Researcher: The target is chorismate mutase from Brevundimonas: MEMERALLRSRIDVIDERIIWLLAARQRLTDAMAAFKTADAVRDDQRIAAVLSHMRSQADVLGLCPEAVERIWGLLMEVSAGRQERRLQAGGG

The starting nanobody, numbered sequentially along its chain, is: EVQLVESGGGLVQAGESLRLSCAASGSLSFILKMGWYRQPPGKQREGVAAIGVLGRLTYAESVKGRFAISKANAKNTVYLQMNSLRPEDTAVYYCKVQDGSKGYWGQGTQVTVSS

In silico complex, binder last:
């Protein structure tokens, strides 16, 4: 019982390390997207809503909580938007 | 299930100030962004100012330095302080709340700036 619990916990830790690496990879790509960012707030809002709706649908298909997945991607996109804005300012355009 | 109550619009002269407010209530889950859009006469709706869940502020270039957005987290309320108003700021102003994947809009409030 305690050994089985420890083994499962260890496997979860391995998965969490993979997730962190994927988040880092994602950030590198969204940082690179800064060069293509436009100043169209309406289009940007529509894009955000579409991404969240898609992730919510994928969560449902995979048996994940759609609300939790929405919050995760919502935060990831907010972090990415802030990084993109800083990169545009630092890069002079 | 989500209701937006806007207030603060009106008729003012150029150079004056107005403060808009928008209170969100109902079945809110996770507010990602709150903000203001406007639709000038005969034109398409455009973004004015927004505040994100992590505090990121966004302003249209035409309002930077004149308008300030803020929020009261405990009340789910967003404010737009509009200073140094110009006739070209005349528009219907709409509050928008992005709650997860769902966007909610207020009914709009008229702001008219006379010269």
């Amino acid at each position: 019982m305690e050994m089985e619990r420890a083994l499962l916990r260890s496997r979860i830790d391995v998965i969490d390390e993979r997730i962190i690496w994927l988040l880092a990879a994602r950030q590198r790509l969204t940082d690179a997207m800064a060069a293509f960012k436009t100043a169209d707030a309406v289009r940007d809002d529509q894009r955000i809503a579409a991404v969240l709706s898609h992730m919510r649908s994928q969560a449902d298909v995979l048996g994940l909580c759609p609300e939790a997945v929405e919050r995760i991607w919502g935060l990831l996109m907010e972090v990415s938007a802030g990084r993109q804005e800083r990169r545009l300012q630092a890069g002079g355009g | 299930e989500v209701q937006l109550v806007e207030s603060g619009g009106g008729l003012v002269q150029a150079g004056e100030s107005l403060r808009l407010s928008c209170a969100a209530s109902g079945s809110l889950s996770f507010i990602l962004k709150m903000g203001w859009y406007r639709q000038p006469p005969g034109k398409q709706r455009e973004g004015v100012a927004a505040i994100g869940v992590l505090g990121r502020l966004t302003y249209a270039e035409s309002v930077k330095g004149r308008f300030a957005i803020s929020k009261a987290n405990a009340k789910n309320t967003v404010y737009l302080q509009m200073n140094s108003l110009r006739p070209e700021d005349t528009a219907v102003y709409y509050c928008k709340v992005q709650d997860g994947s769902k966007g909610y809009w207020g009914q709009g409030t008229q702001v008219t700036v006379s010269s």

Modeller: All structures and outcomes here are computed by a structure prediction model, and none comes from a binding measurement.

Researcher: What does G100I in the binder's CDR3 do?

Modeller: The candidate scores below the starting design, which stays as the template, the design that replacements are built on. Glycine only grazes target L52 and E70. With isoleucine the model cannot place the binder reliably, so there are no new contacts to explain the drop.

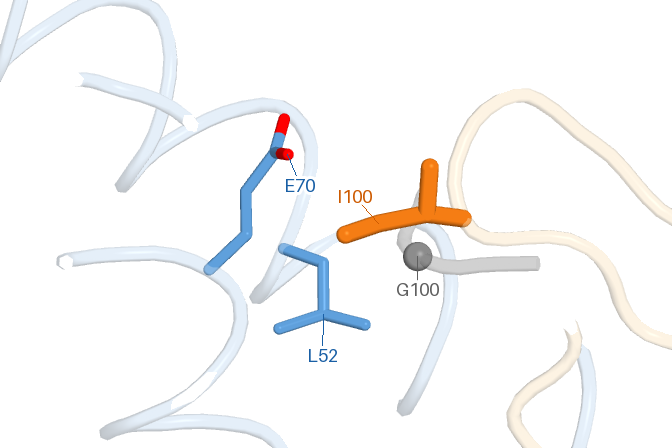
G100I is shown near target L52 and E70, with the old side chain gray, the new one orange and target residues blue. Throughout, dashed lines are the polar contacts of just the one model drawn; some don't hold up in repeat predictions, and the text doesn't count them.

Researcher: How does L54I/R56S in CDR2 fare?

Modeller: Predicted affinity falls. In the template, binder L54 rests against target E78, while binder R56 lies along target E78, A81 and E85 and forms salt bridges with both glutamates. Serine cannot keep those bridges, but the candidate's pose is uncertain and either replacement could be responsible.

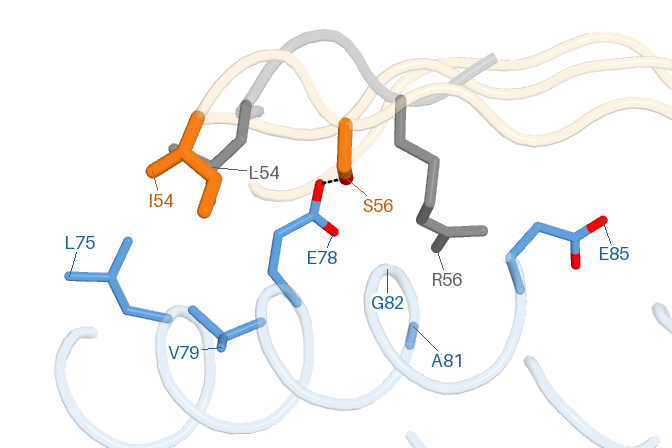
L54I/R56S is shown with target L75, E78, V79, A81, G82 and E85.

Researcher: And F30L/R56T, in CDR1 and CDR2?

Modeller: It is inferior by the score. Binder F30 lays its ring against target R71 and L75, and leucine offers less surface. Threonine at 56 lacks the charge that pairs with target E78 and E85. No dependable pose emerges to show which loss matters.

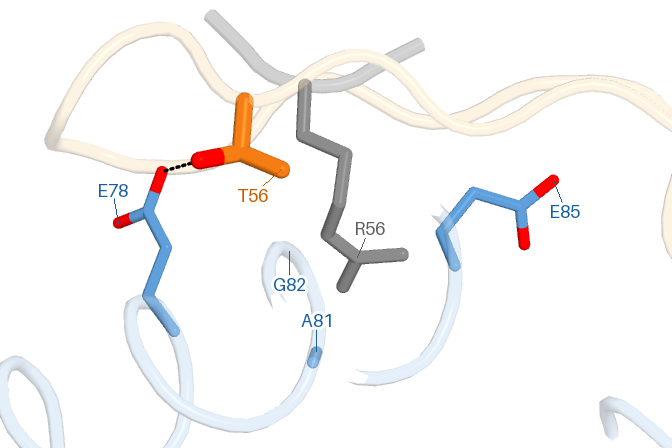
R56T is shown with target E78, A81, G82 and E85.

Researcher: What about L54Y in CDR2?

Modeller: That is predicted to impair binding. The leucine sits against target E78, and a larger, rigid ring may fit poorly against that helix. This is only an inference, since the tyrosine candidate has no clear placement.

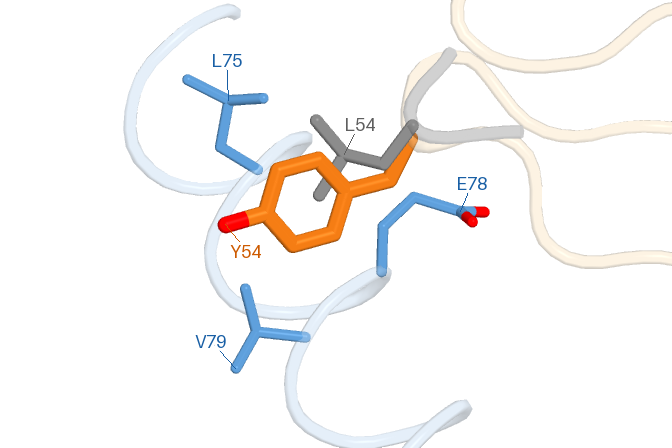
L54Y is shown with target L75, E78 and V79.

Researcher: What happens with V53T/G100F, in CDR2 and CDR3?

Modeller: It scores below the template. Binder V53 leans on target E78, and binder G100 just brushes target L52 and E70. The pair adds polarity at one site and bulk at the other, but the modelled complex is too uncertain to single out either.

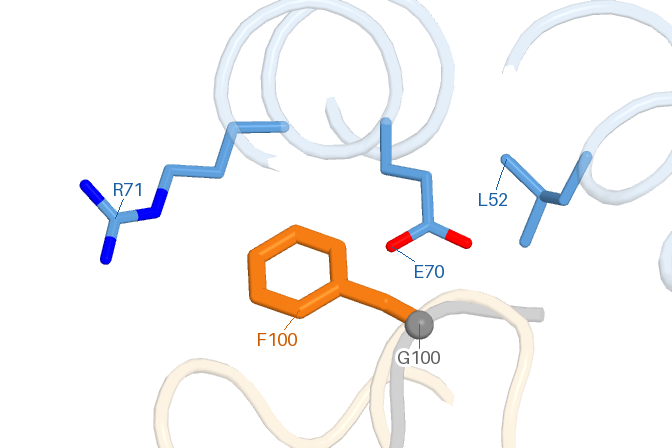
G100F is shown with target L52, E70 and R71.

Researcher: How about G52Y/R56T, both in CDR2?

Modeller: Predicted affinity is about unchanged, and the template stays. Binder G52 hardly reaches target E78, whereas tyrosine contacts both E78 and target R43. Threonine at 56 gives up the salt bridges to target E78 and E85 and also meets R43. The new packing may offset the lost bridges, which suggests that the binder's arginine is dispensable.

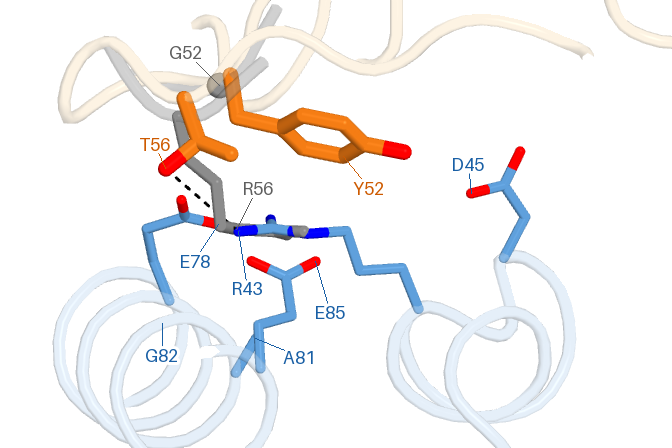
G52Y/R56T is shown with target R43, D45, E78, A81, G82 and E85.

Researcher: What does K33Y/Y59F, in CDR1 and CDR2, give?

Modeller: Predicted affinity rises, and this becomes the template. Binder K33 forms a salt bridge with target D45; tyrosine holds D45 by a hydrogen bond instead and also lies against target R43. Position 59 goes from no steady contact to a faint one with target V42. The contacts point to Y33, though the pair does not isolate it.

Nearby, binder A50 now meets target R43, and binder T58 hydrogen bonds to the backbone of target V42. Binder R56 loses its packing against target E78 and ends up near target R43, another positive charge.

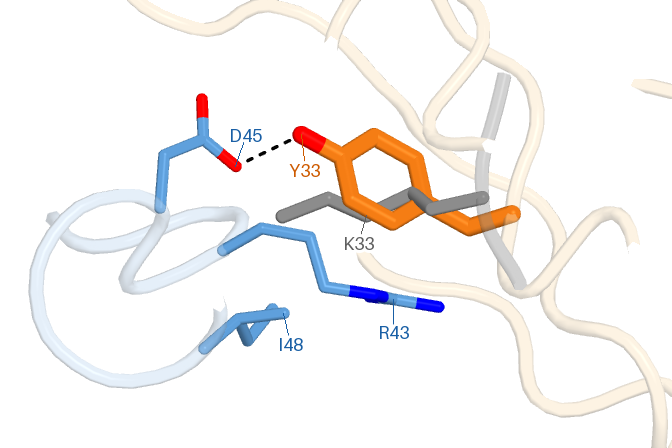
K33Y is shown with target R43, D45 and I48.

Researcher: On that template, what does R56L in CDR2 do?

Modeller: It is superior by the score and is carried forward. The salt bridges to target E78 and E85 go, but so does the like charge beside target R43. Leucine nestles against target R43, A81, G82 and E85, with a backbone hydrogen bond to R43. Binder Y37, A50 and T58 also close onto target V42. Better packing and relief from repulsion plausibly outweigh the bridges here.

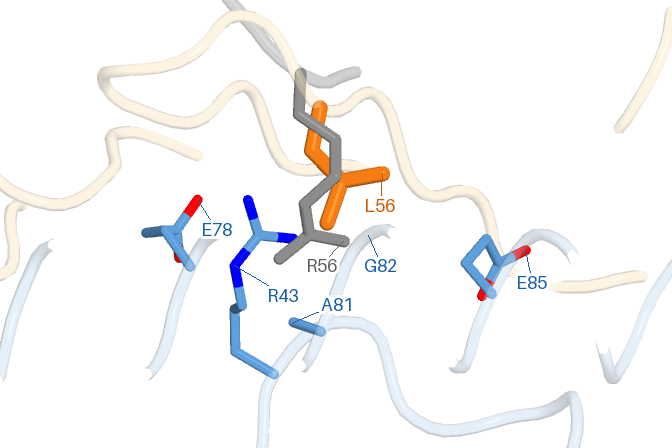
R56L is shown with target R43, E78, A81, G82 and E85.

Researcher: And S29L/G52R, in CDR1 and CDR2?

Modeller: The candidate scores far below the template. Binder S29 makes backbone and side-chain hydrogen bonds with target R71, and leucine has no hydroxyl to offer. Binder G52 sits at the edge of target R43 and E78, where arginine might crowd or repel R43. Without a trustworthy pose, both explanations are tentative.

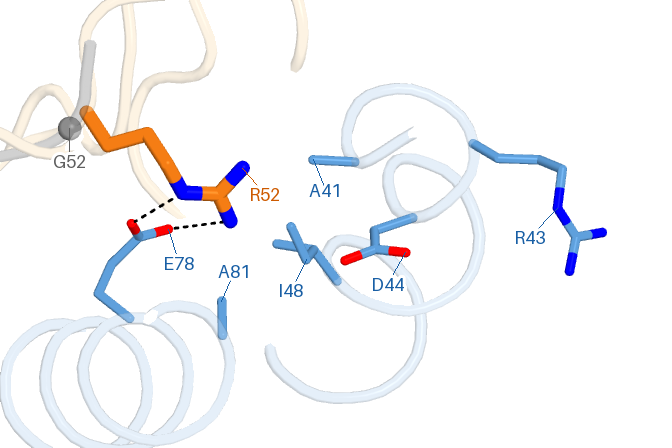
G52R is shown with target A41, R43, D44, I48, E78 and A81.

Researcher: How does Y33L/F59Y, in the same loops, compare?

Modeller: Predicted affinity falls sharply. Leucine at 33 still touches target R43 but cannot hydrogen bond to target D45, while position 59 remains marginal. Binder Y37 and A50 lose their packing with target V42, and binder S29 loses a hydrogen bond to target R71. New backbone hydrogen bonds from binder residues 53 to 55 to target E78 do not make up the difference. Losing the Y33 hydroxyl is a likely contributor.

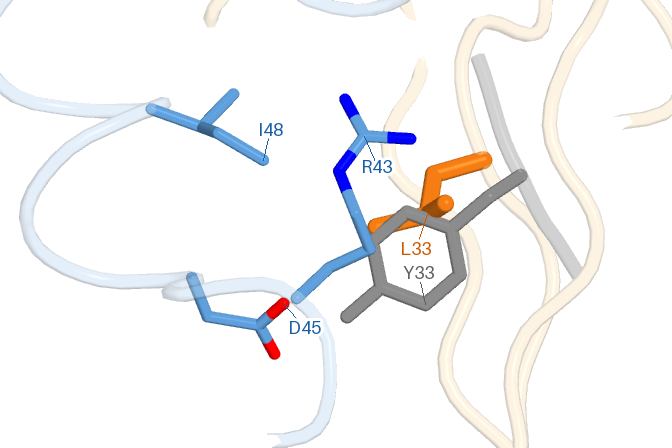
Y33L is shown with target R43, D45 and I48.

Researcher: What about Y33A/G100E, in CDR1 and CDR3?

Modeller: It is predicted to impair binding severely. Alanine removes the ring that meets target R43 and the hydroxyl that reaches target D45. Glutamate replaces a glycine that skims target I48, L52 and E70, and might repel E70. The binder's position becomes uncertain, and the two effects cannot be separated.

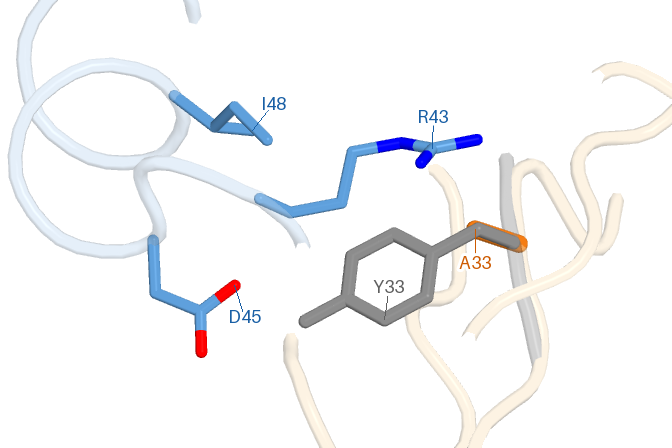
Y33A is laid onto the earlier design's pose, with target R43, D45 and I48.

Researcher: What comes of Y33K/L56R, in CDR1 and CDR2?

Modeller: It is far inferior by the score. The original salt bridges return, from binder K33 to target D45 and from binder R56 to target E78 and E85. However, binder A50 leaves target V42 and R43, and binder T58 loses its bond to the V42 backbone. This candidate is the starting design plus Y59F, so F59 cannot sustain the template's advantage without the Y33 and L56 pair.

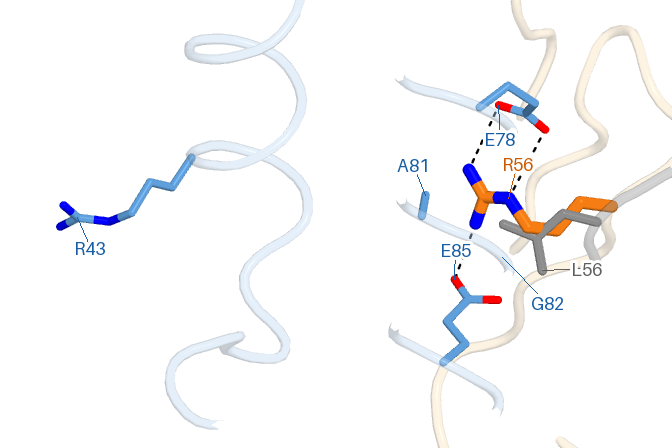
L56R is shown with target R43, E78, A81, G82 and E85.

Researcher: And G52D in CDR2?

Modeller: Predicted affinity falls steeply. Glycine lies just within reach of target R43 and E78. Aspartate could in principle pair with the arginine, but it may repel the glutamate or simply lack room. The model offers no firm pose to settle that.

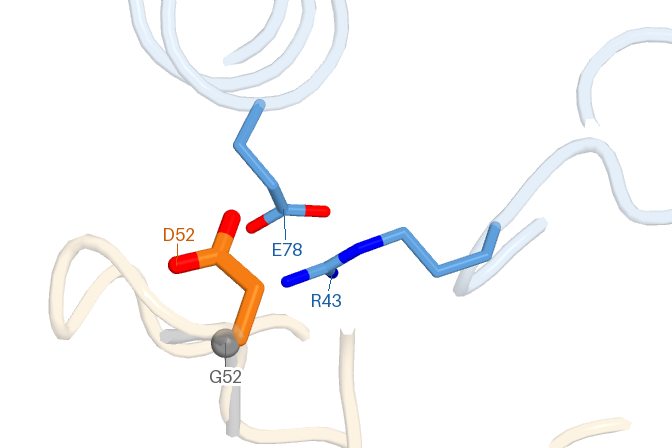
G52D is laid onto the earlier design's pose, with target R43 and E78.

Researcher: What does Q98R/G100I in CDR3 do?

Modeller: It is predicted to improve binding greatly and becomes the template. Binder Q98 rests on target I48; arginine keeps that contact and adds a salt bridge to target D45, as its long chain and charged tip allow. Isoleucine at 100 packs against target E70, which glycine only grazes. The gain comes despite lost hydrogen bonds from binder S29 to target R71 and binder Y37 to target D45, and lost packing between binder S101 and target L52.

G100I alone scores below the starting design, so it may depend on its surroundings, or R98 may be compensating for it. Neither is isolated on this template.

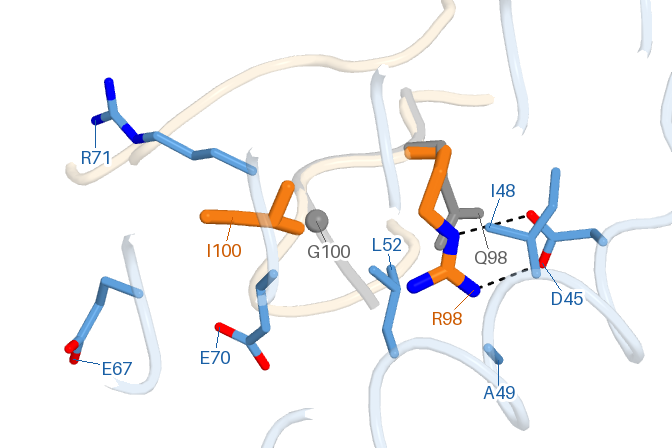
Q98R/G100I is shown with target D45, I48, A49, L52, E67, E70 and R71.

Researcher: How does V53L/I100L, in CDR2 and CDR3, fare?

Modeller: It scores far below the template. Position 53 has only glancing contact before and after, and leucine at 100 reaches target R71 as well as E70. Binder Y33 gains contact with target I48, but binder R98 loses it. Binder F30 also leaves target L75, and binder S29 loses its backbone bond to R71. These modest changes in shape seem to unsettle the neighbouring contacts.

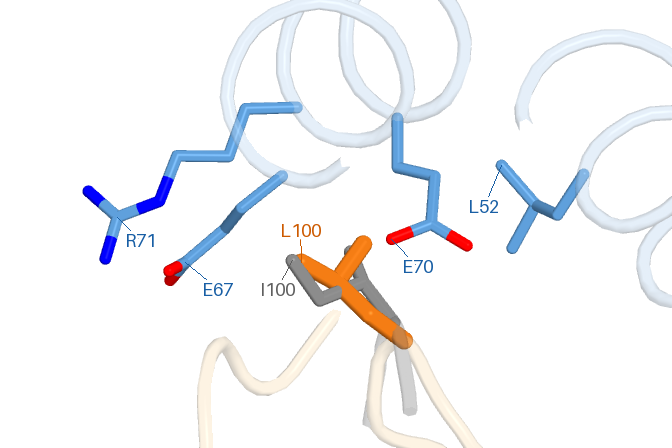
I100L is shown with target L52, E67, E70 and R71.

Researcher: What about K96Y in CDR3?

Modeller: The candidate scores about level with the template, so lysine stays. Its salt bridge to target D45 gives way to a hydrogen bond and packing with the same residue, apparently an even trade.

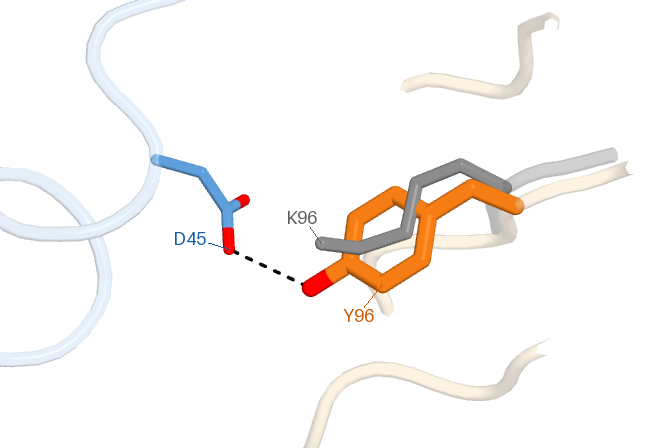
K96Y is shown with target D45.

Researcher: And G52Y in CDR2?

Modeller: It is much inferior by the score. Unlike glycine, tyrosine presses against target R43 and E78 and hydrogen bonds to the R43 backbone. Binder Y33 gains contact with target V42, and binder T58 bonds to the backbone of target A41. Yet binder Y33 and A50 lose their packing with R43, and binder L56 loses its backbone bond to it. The ring seems to compete for R43, which could explain why it is tolerated alongside R56T in the starting design, where those contacts are absent.

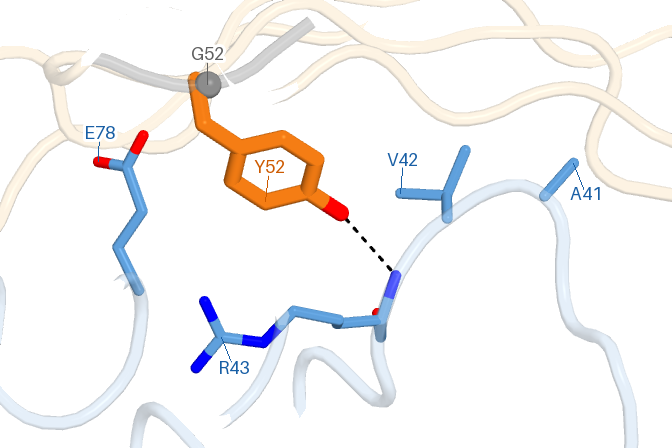
G52Y is shown with target A41, V42, R43 and E78.

Researcher: Which design is best overall?

Modeller: The one carrying K33Y/R56L/Y59F/Q98R/G100I, which scores far above the start and has a confidently predicted interface: EVQLVESGGGLVQAGESLRLSCAASGSLSFILYMGWYRQPPGKQREGVAAIGVLGLLTFAESVKGRFAISKANAKNTVYLQMNSLRPEDTAVYYCKVRDISKGYWGQGTQVTVSS

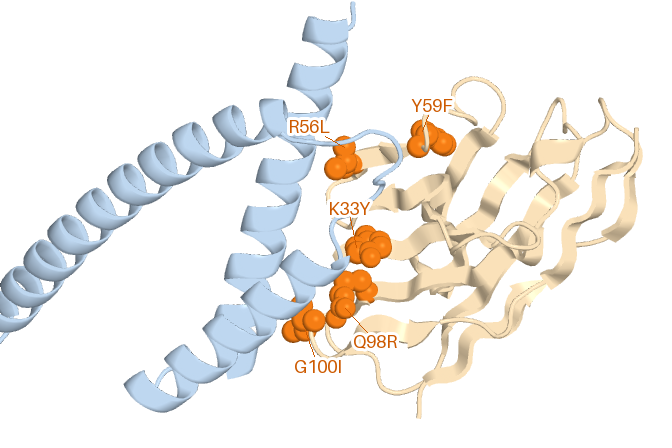
The whole final complex is shown with the target pale blue, the binder pale orange and the side chains that differ from the start as orange spheres.

Researcher: What does this target want from a binder?

Modeller: The predictions favor uncharged packing around the target's V42 and R43 loop, supplied by binder Y33, framework Y37, A50, L56 and T58. Tyrosine suits 33, apparently because it meets target R43 and D45 together. With it in place, leucine at 56 is preferred to arginine, despite the glutamates nearby.

At target D45 they favor positive or hydrogen-bonding partners: lysine or tyrosine at binder 96, and arginine at 98, whose benefit appears together with isoleucine at 100. Along the target helix from E70 to E78, the best design keeps hydrophobic binder F30, L32, L54 and I100, plus a backbone hydrogen bond from S29.

The predictions argue against trading Y33 for residues that cannot bond to target D45, and against replacing binder G52 once its neighbours engage target R43. Even a conservative pair such as V53L/I100L can be costly, so each new contact has to be weighed against those it displaces.